# Interface edits in a minibinder against a TlpA family protein disulfide reductase

The target is a TlpA family protein disulfide reductase from Chitinophagaceae.

Target sequence: MKKAFLVLFVLMSTFACKAQLKIGDGVPEIALPGMADSIIKLSSLSGKVILVDFWASWCAPCRAANPFVQKLYKKYGKDGFEVYAVSLDVKKEAWIKAVKKDKLTYTLVYDKDGWRSKVAESYFVDQLPTNFLLNRQGKIVAINIEGKEMFDMVKKLVE

Starting binder: LLERLEELQRRADRRFLRIMERLESEHMESEDEGEARRLSEELQRAFRRGVPIYRAIRAMKETVRAIREAANA

Modelled complex:
């Protein structure tokens, strides 16, 4: 009886609190295979301004944003801006085809677990696209940033 | 309850894969951009529906494991 009540209380507590990452937080580590199948850790980019970008080849708004993000990377990559793009495609071939078609050249990693991704869960990602902009100290300074606002903030952060 | 949630998860996985296969087939054969967009939106809805179910299942499994480990300590 008391053990069953404790279990129910714990379960209710977990459902009552919708945790999310916030501005000012550090982020969980990511360690996922890149295009060459070697593991690329998010922490390997420490010290850079980083856009952590969750996307998938089948996500139309993600695909629409890709050219802008690529252009921003080409402009500020030498100034310490990096994109760490996590694909939630379940088919590797679809991911690779999309990377080639969209001409993406930044850091590209793949989580074949898709909606089961523990990485996406650790970032509380429940829709695509979702992104997190990190300053050089690895702290979140924006969530779901795009367009001119993204450009202006990246420009400021790399300076 | 765990087995029921896992079956629901398996059904959602099968639906997601079927829709993805249709989208890839339409991309290979179809010139209908409206159909491709509609399928993309359907996949996004399936993703949003499936995530809460999967995460609820994982949270319950972890809770059960934690209780079992505490009882065995």
């Amino acid at each position: 009886m008391k053990k069953a009540f404790l279990v129910l209380f714990v379960l209710m507590s977990t459902f009552a609190c919708k945790a999310q990452l916030k501005i000012g937080d550090g982020v969980p580590e990511i360690a996922l295979p890149g295009m060459a199948d070697s593991i690329i850790k998010l922490s390997s980019l420490s010290g850079k301004v980083i856009l952590v970008d969750f996307w998938a080849s089948w996500c139309a708004p993600c695909r629409a944003a890709n050219p802008f993000v690529q252009k921003l990377y080409k402009k500020y990559g030498k100034d310490g801006f990096e994109v760490y793009a996590v694909s939630l495609d379940v088919k590797k071939e679809a991911w690779i085809k999309a990377v080639k078609k969209d001409k993406l050249t930044y850091t590209l990693v793949y989580d074949k677990d898709g909606w089961r991704s523990k990485v996406a869960e650790s970032y509380f990602v429940d829709q695509l696209p979702t992104n997190f902009l990190l300053n050089r100290q690895g702290k979140i300074v924006a969530i779901n940033i795009e367009g001119k606002e993204m450009f202006d903030m990246v420009k400021k952060l790399v300076e | 309850l765990l087995e029921r949630l896992e079956e629901l998860q398996r059904r959602a996985d099968r639906r997601f894969l079927r829709i993805m296969e249709r989208l890839e087939s339409e991309h290979m054969e179809s010139e209908d951009e409206g159909e491709a967009r509609r399928l993309s939106e359907e996949l996004q809805r399936a993703f949003r529906r499936g995530v809460p179910i999967y995460r609820a299942i994982r949270a319950m499994k972890e809770t059960v494991r934690a209780i079992r480990e505490a009882a065995n300590a």

All structures and binding effects described here are computed, not measured.

## The surface around target W58, W115 and D126

The first design applies F16M+Q44H+R48P to the starting binder, the initial reference. Binder F16, in helix 1, touches target W58; in helix 2, Q44 meets target W58 and P61, and R48 meets Q127. Predicted affinity falls sharply, and no reliable complex emerges. Proline probably disrupts helix 2, although the three effects cannot be separated.

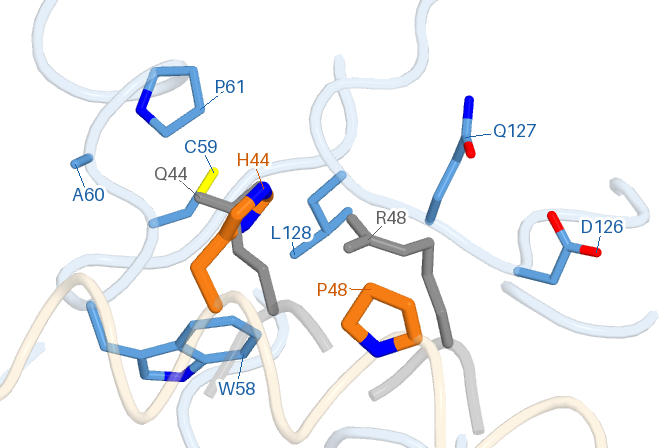
Q44H+R48P (old side chains gray, new ones orange) beside target W58, P61 and Q127 (blue). Here and below, any dashes link polar atoms that lie close in one sampled model; some don't hold up in repeat predictions, and the text doesn't count them.

V51K+R55G+I67T alters helix 2, where V51 rests on target W115 and D126, R55 touches E121 and hydrogen-bonds to the V125 backbone, and I67 meets V7. The combination is predicted to be highly damaging. Its binding mode is unresolved; a buried charge, a helix-loosening glycine or reduced hydrophobic contact could each contribute.

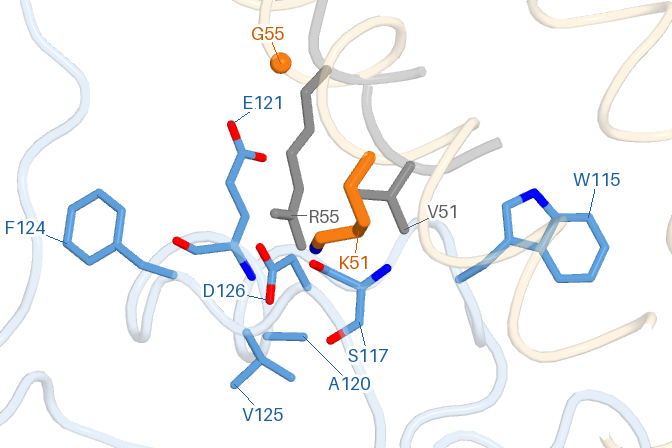
V51K+R55G near target W115, E121, V125 and D126.

F47R replaces a helix 2 ring surrounded by target W58, L88, W115, D126, Q127 and L128. Predicted affinity is much lower, and the binder cannot be placed with confidence. This largely hydrophobic pocket likely accommodates a charged side chain poorly.

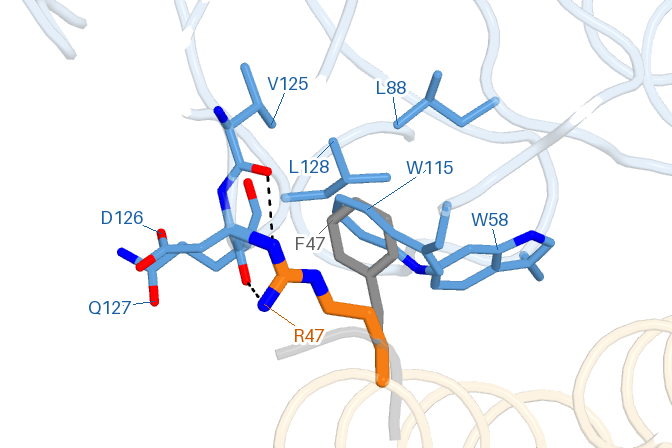
F47R among target W58, L88, W115 and L128.

## The target's N-terminal helix

A71L enlarges a residue near the end of helix 2 that has no consistent target contact. Predicted affinity rises greatly, and this design becomes the reference. L71 lies against target K3 and V7 and forms a backbone hydrogen bond to K3, suggesting that leucine reaches nonpolar surface that alanine cannot. Far from the edit, binder E24 gains contacts with target D89 and V90.

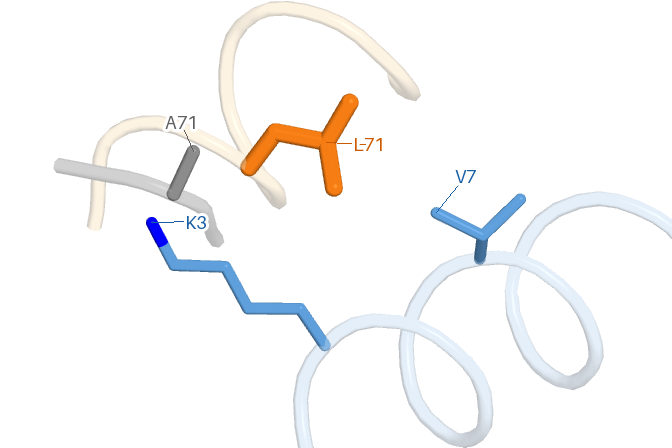
A71L beside target K3 and V7, with the old binder superimposed on the new pose.

## The target loops at W58 and V90

Next comes F16I+E24F+I67Y. In the new reference, binder F16 touches target W115, and I67 touches V7 and L11. Binder E24, in helix 1, hydrogen-bonds to target W58 and the backbone of V90 and K91. The edits are predicted to be severely damaging and leave no dependable pose. Phenylalanine cannot make the glutamate's hydrogen bonds, a plausible cause, though the other edits may share responsibility.

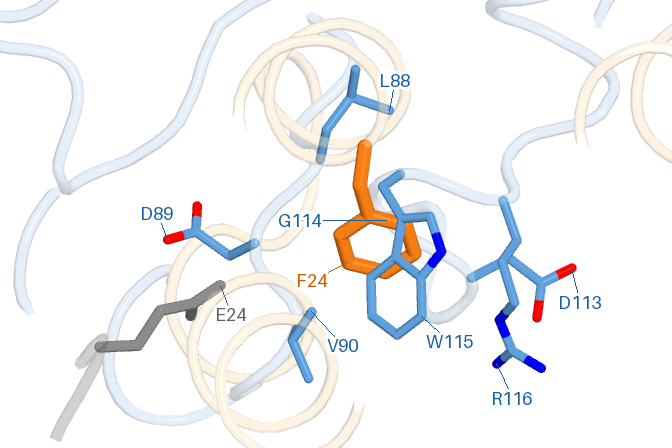
E24F near target D89, V90 and W115, with the variant superimposed on the earlier design's pose.

S40M replaces a helix 2 serine that hydrogen-bonds to the backbone of target W58 and A60. Predicted affinity falls steeply. Methionine touches both residues without those bonds, and binder E24 loses its hydrogen bond to W58. A small hydroxyl-bearing side chain seems better suited to this close approach.

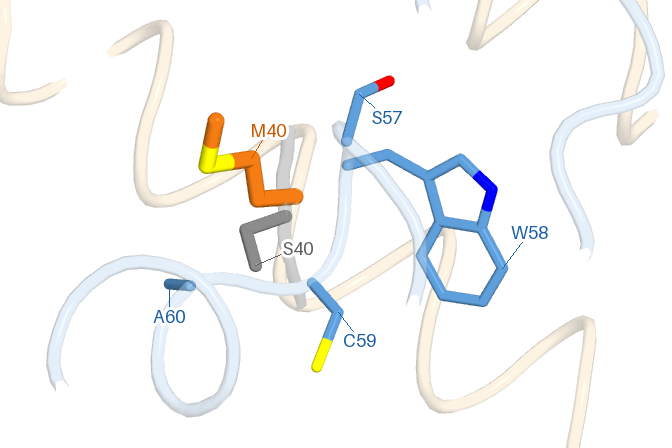
S40M beside target W58, C59 and A60.

## The target surface from W115 to L128

R55K keeps the charge of the binder residue that lies on target E121 and bonds to the V125 backbone. Predicted affinity is far lower, with no well-defined complex. Charge alone appears insufficient; arginine's reach and flat, hydrogen-bonding guanidinium group probably matter.

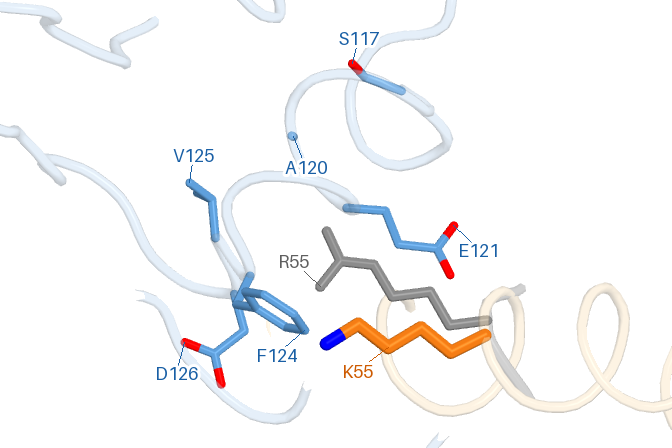
R55K near target E121 and V125.

F47Y adds a hydroxyl to the binder ring now enclosed by target W58, L88, W115, D126 and L128. The edit is predicted to be damaging. Tyrosine keeps most of these neighbours but exchanges L128 for Q127, while binder M20 loses target W115. As with arginine, added polarity may be unwelcome here.

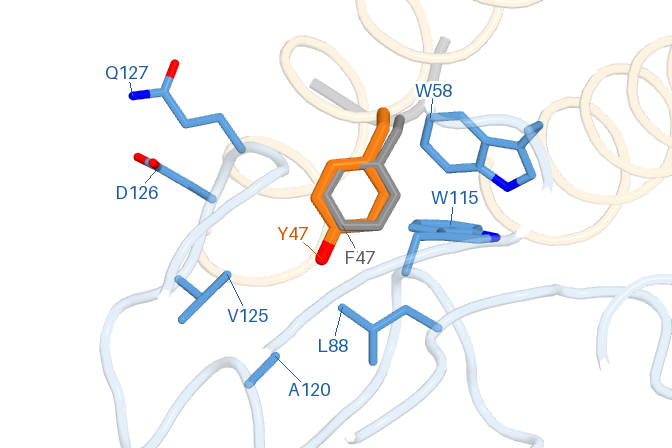
F47Y among target W58, L88, W115 and Q127.

D13N+I53V+R58E spans both helices. Binder D13 forms a salt bridge with target R116, I53 has no stable target partner, and R58 pairs with target E121. Predicted affinity is higher, so all three edits join A71L in the reference. N13 touches R116 without the salt bridge, V53 stays off the target, and E58 pairs with target K118. Glutamate may suit that neighbouring lysine better, but this design isolates none of its edits.

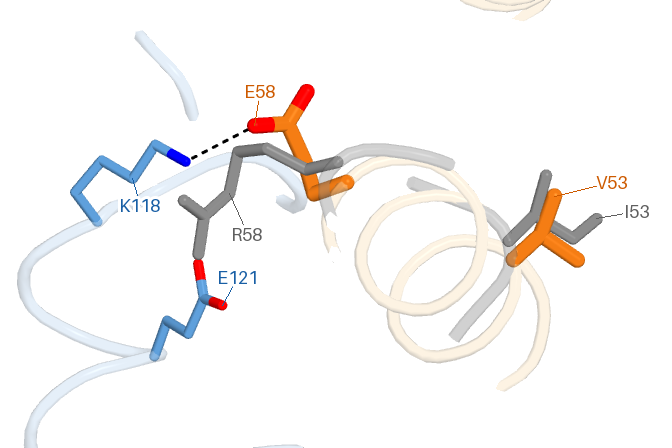
R58E+I53V with target K118 and E121.

## The interface periphery

R4A removes a charged side chain, early in binder helix 1, that makes no lasting target contact. Predicted affinity is essentially unchanged, and the reference keeps R4. Alanine also makes no steady contact, which probably explains the indifference.

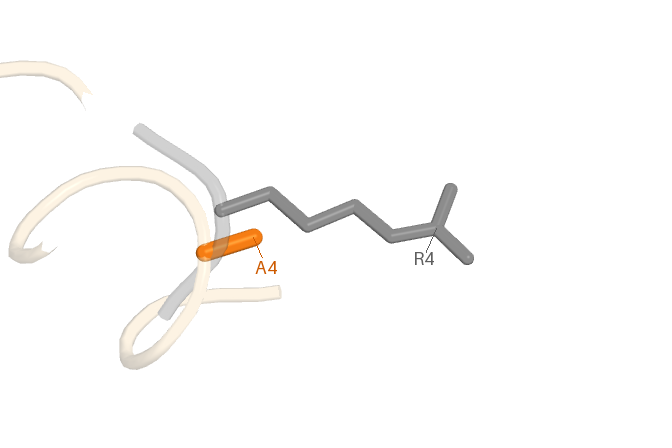
R4A, with no target residue near enough to be drawn.

## Around target E121, V90 and R116

R55L puts a nonpolar side chain where the binder's arginine meets target E121 and the V125 backbone. Predicted affinity falls. Leucine still touches E121 but cannot bond to V125. Together with the lysine result, this suggests a need for arginine's particular hydrogen-bond geometry.

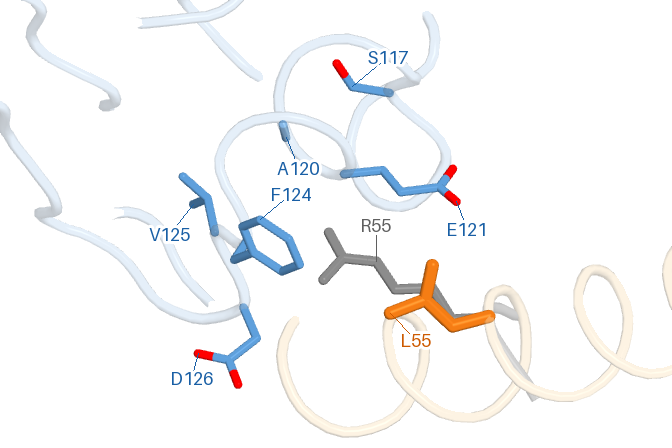
R55L near target E121 and V125.

M20F changes a helix 1 methionine resting on target W115. It is predicted to be advantageous and is carried into the reference. F20 touches both W115 and V90, although binder L17 loses its own contact with V90. The broad, rigid ring likely fills the hydrophobic space between these target residues more fully.

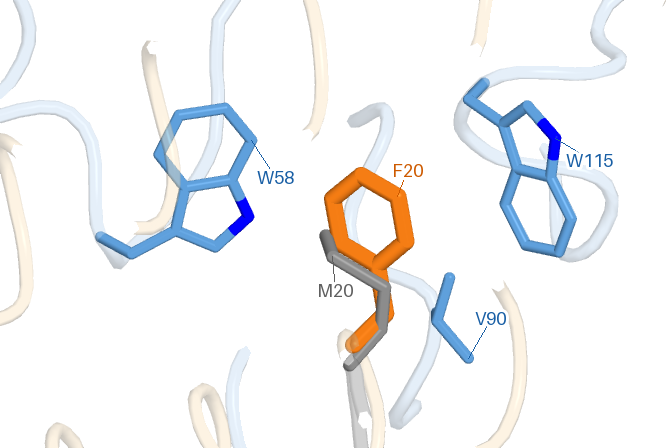
M20F with target W58, V90 and W115.

N13D restores the binder's original aspartate where asparagine now only grazes target W115 and R116. Predicted affinity stays about level, and the reference retains N13. The salt bridge to R116 returns but apparently adds little. The earlier three-edit gain therefore more likely comes from R58E or I53V.

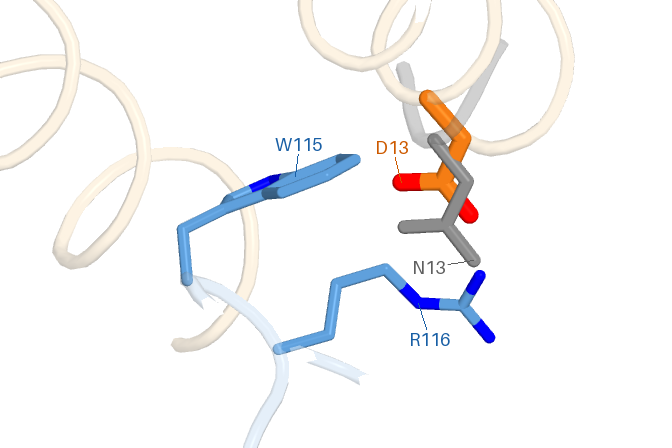
N13D beside target W115 and R116.

## Along the target's N-terminal helix and V90 loop

A70K places a long, charged side chain where helix 2 touches target L6. The edit is predicted to be tolerated, without benefit, and is not kept. K70 has no steady partner, binder I67 loses target V7 and L11, and L71 loses its hydrogen bond to K3. The contacts do not explain why this costs so little.

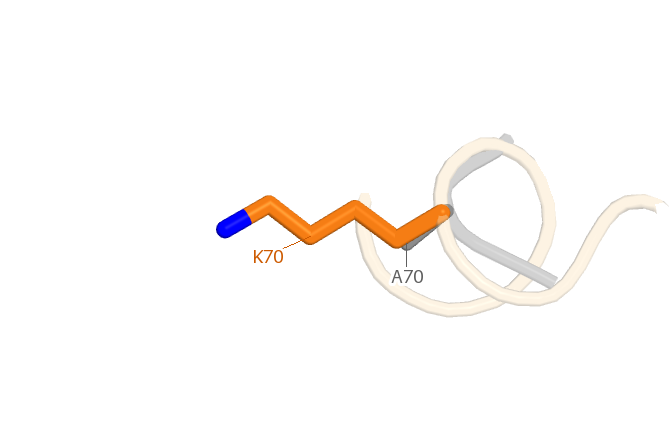
A70K, with the old binder superimposed on the new pose and no target residue close enough to show.

E24D shortens the binder side chain that hydrogen-bonds to target W58 and the V90 and K91 backbone. A large fall in predicted affinity follows. Aspartate loses these bonds yet remains near the negative charge of target D89, and binder F20 loses V90. Glutamate's extra methylene probably lets the carboxylate reach partners that offset the repulsion.

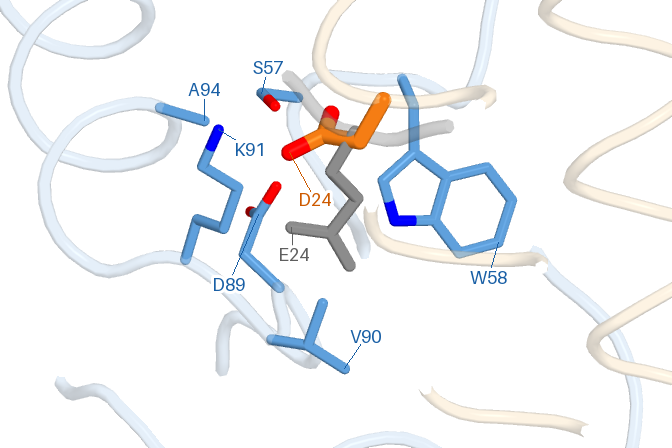
E24D near target W58, D89, V90 and K91.

I67V trims a helix 2 residue lying against target V7 and L11. Predicted affinity barely moves, and I67 stays in the reference. Valine keeps only L11, so contact with V7 from this position seems dispensable.

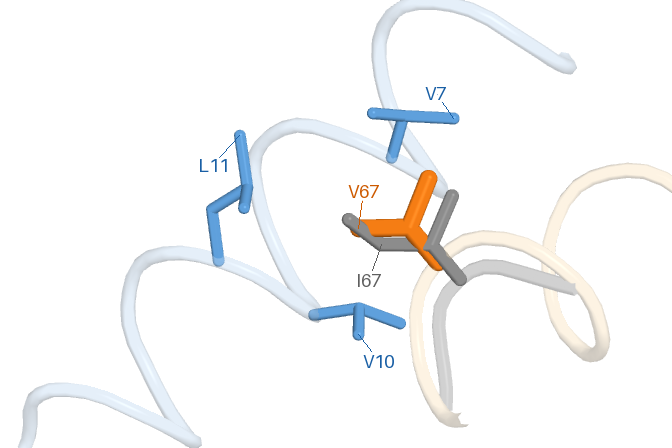
I67V beside target V7, V10 and L11.

## Between target W115 and D126

V51W puts a bulky ring where the binder's valine meets target W115 and D126. The edit is predicted to be strongly damaging. W51 touches E121 and D126 but not W115; binder F47 loses target L128, and R55 loses its bond to V125. Tryptophan probably crowds the site and displaces its neighbours on helix 2.

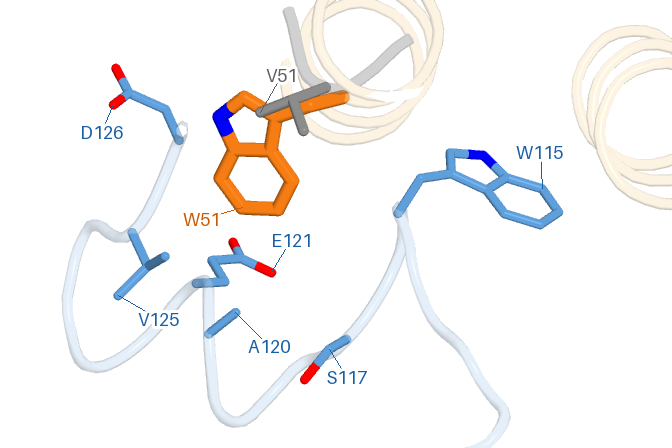
V51W among target W115, E121, V125 and D126.

## The interface as a whole

The best design is D13N+M20F+I53V+R58E+A71L, with a confidently modelled interface and much higher predicted affinity than the starting binder.

Final sequence: LLERLEELQRRANRRFLRIFERLESEHMESEDEGEARRLSEELQRAFRRGVPVYRAIEAMKETVRAIREALNA

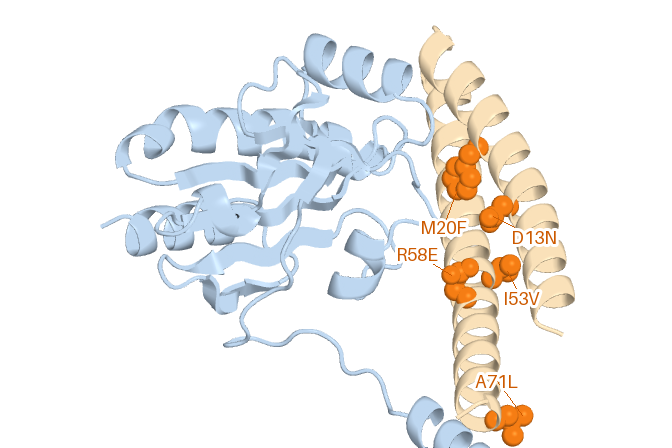
The final complex, with the target pale blue, the binder pale orange and side chains that differ from the start as orange spheres.

The predictions favor a hydrophobic binder core around target W115: phenylalanine at 47, phenylalanine at 20 reaching to target V90, and a compact valine at 51. Around it, they favor binder side chains of the right length to hydrogen-bond with the target backbone: E24 to V90 and K91, S40 to W58 and A60, and R55 to V125. Leucine at 71, against the target's N-terminal helix, gives the largest predicted gain. Glutamate at 58 may help, though it is never tested alone, and positions 4, 13, 67 and 70 tolerate the single edits tried.

The predictions disfavor polarity at binder position 47, bulk at 40 or 51, and probably proline or glycine within helix 2. Even the charge-preserving edits E24D and R55K are predicted to be very damaging, so reach and shape appear to need preserving along with charge.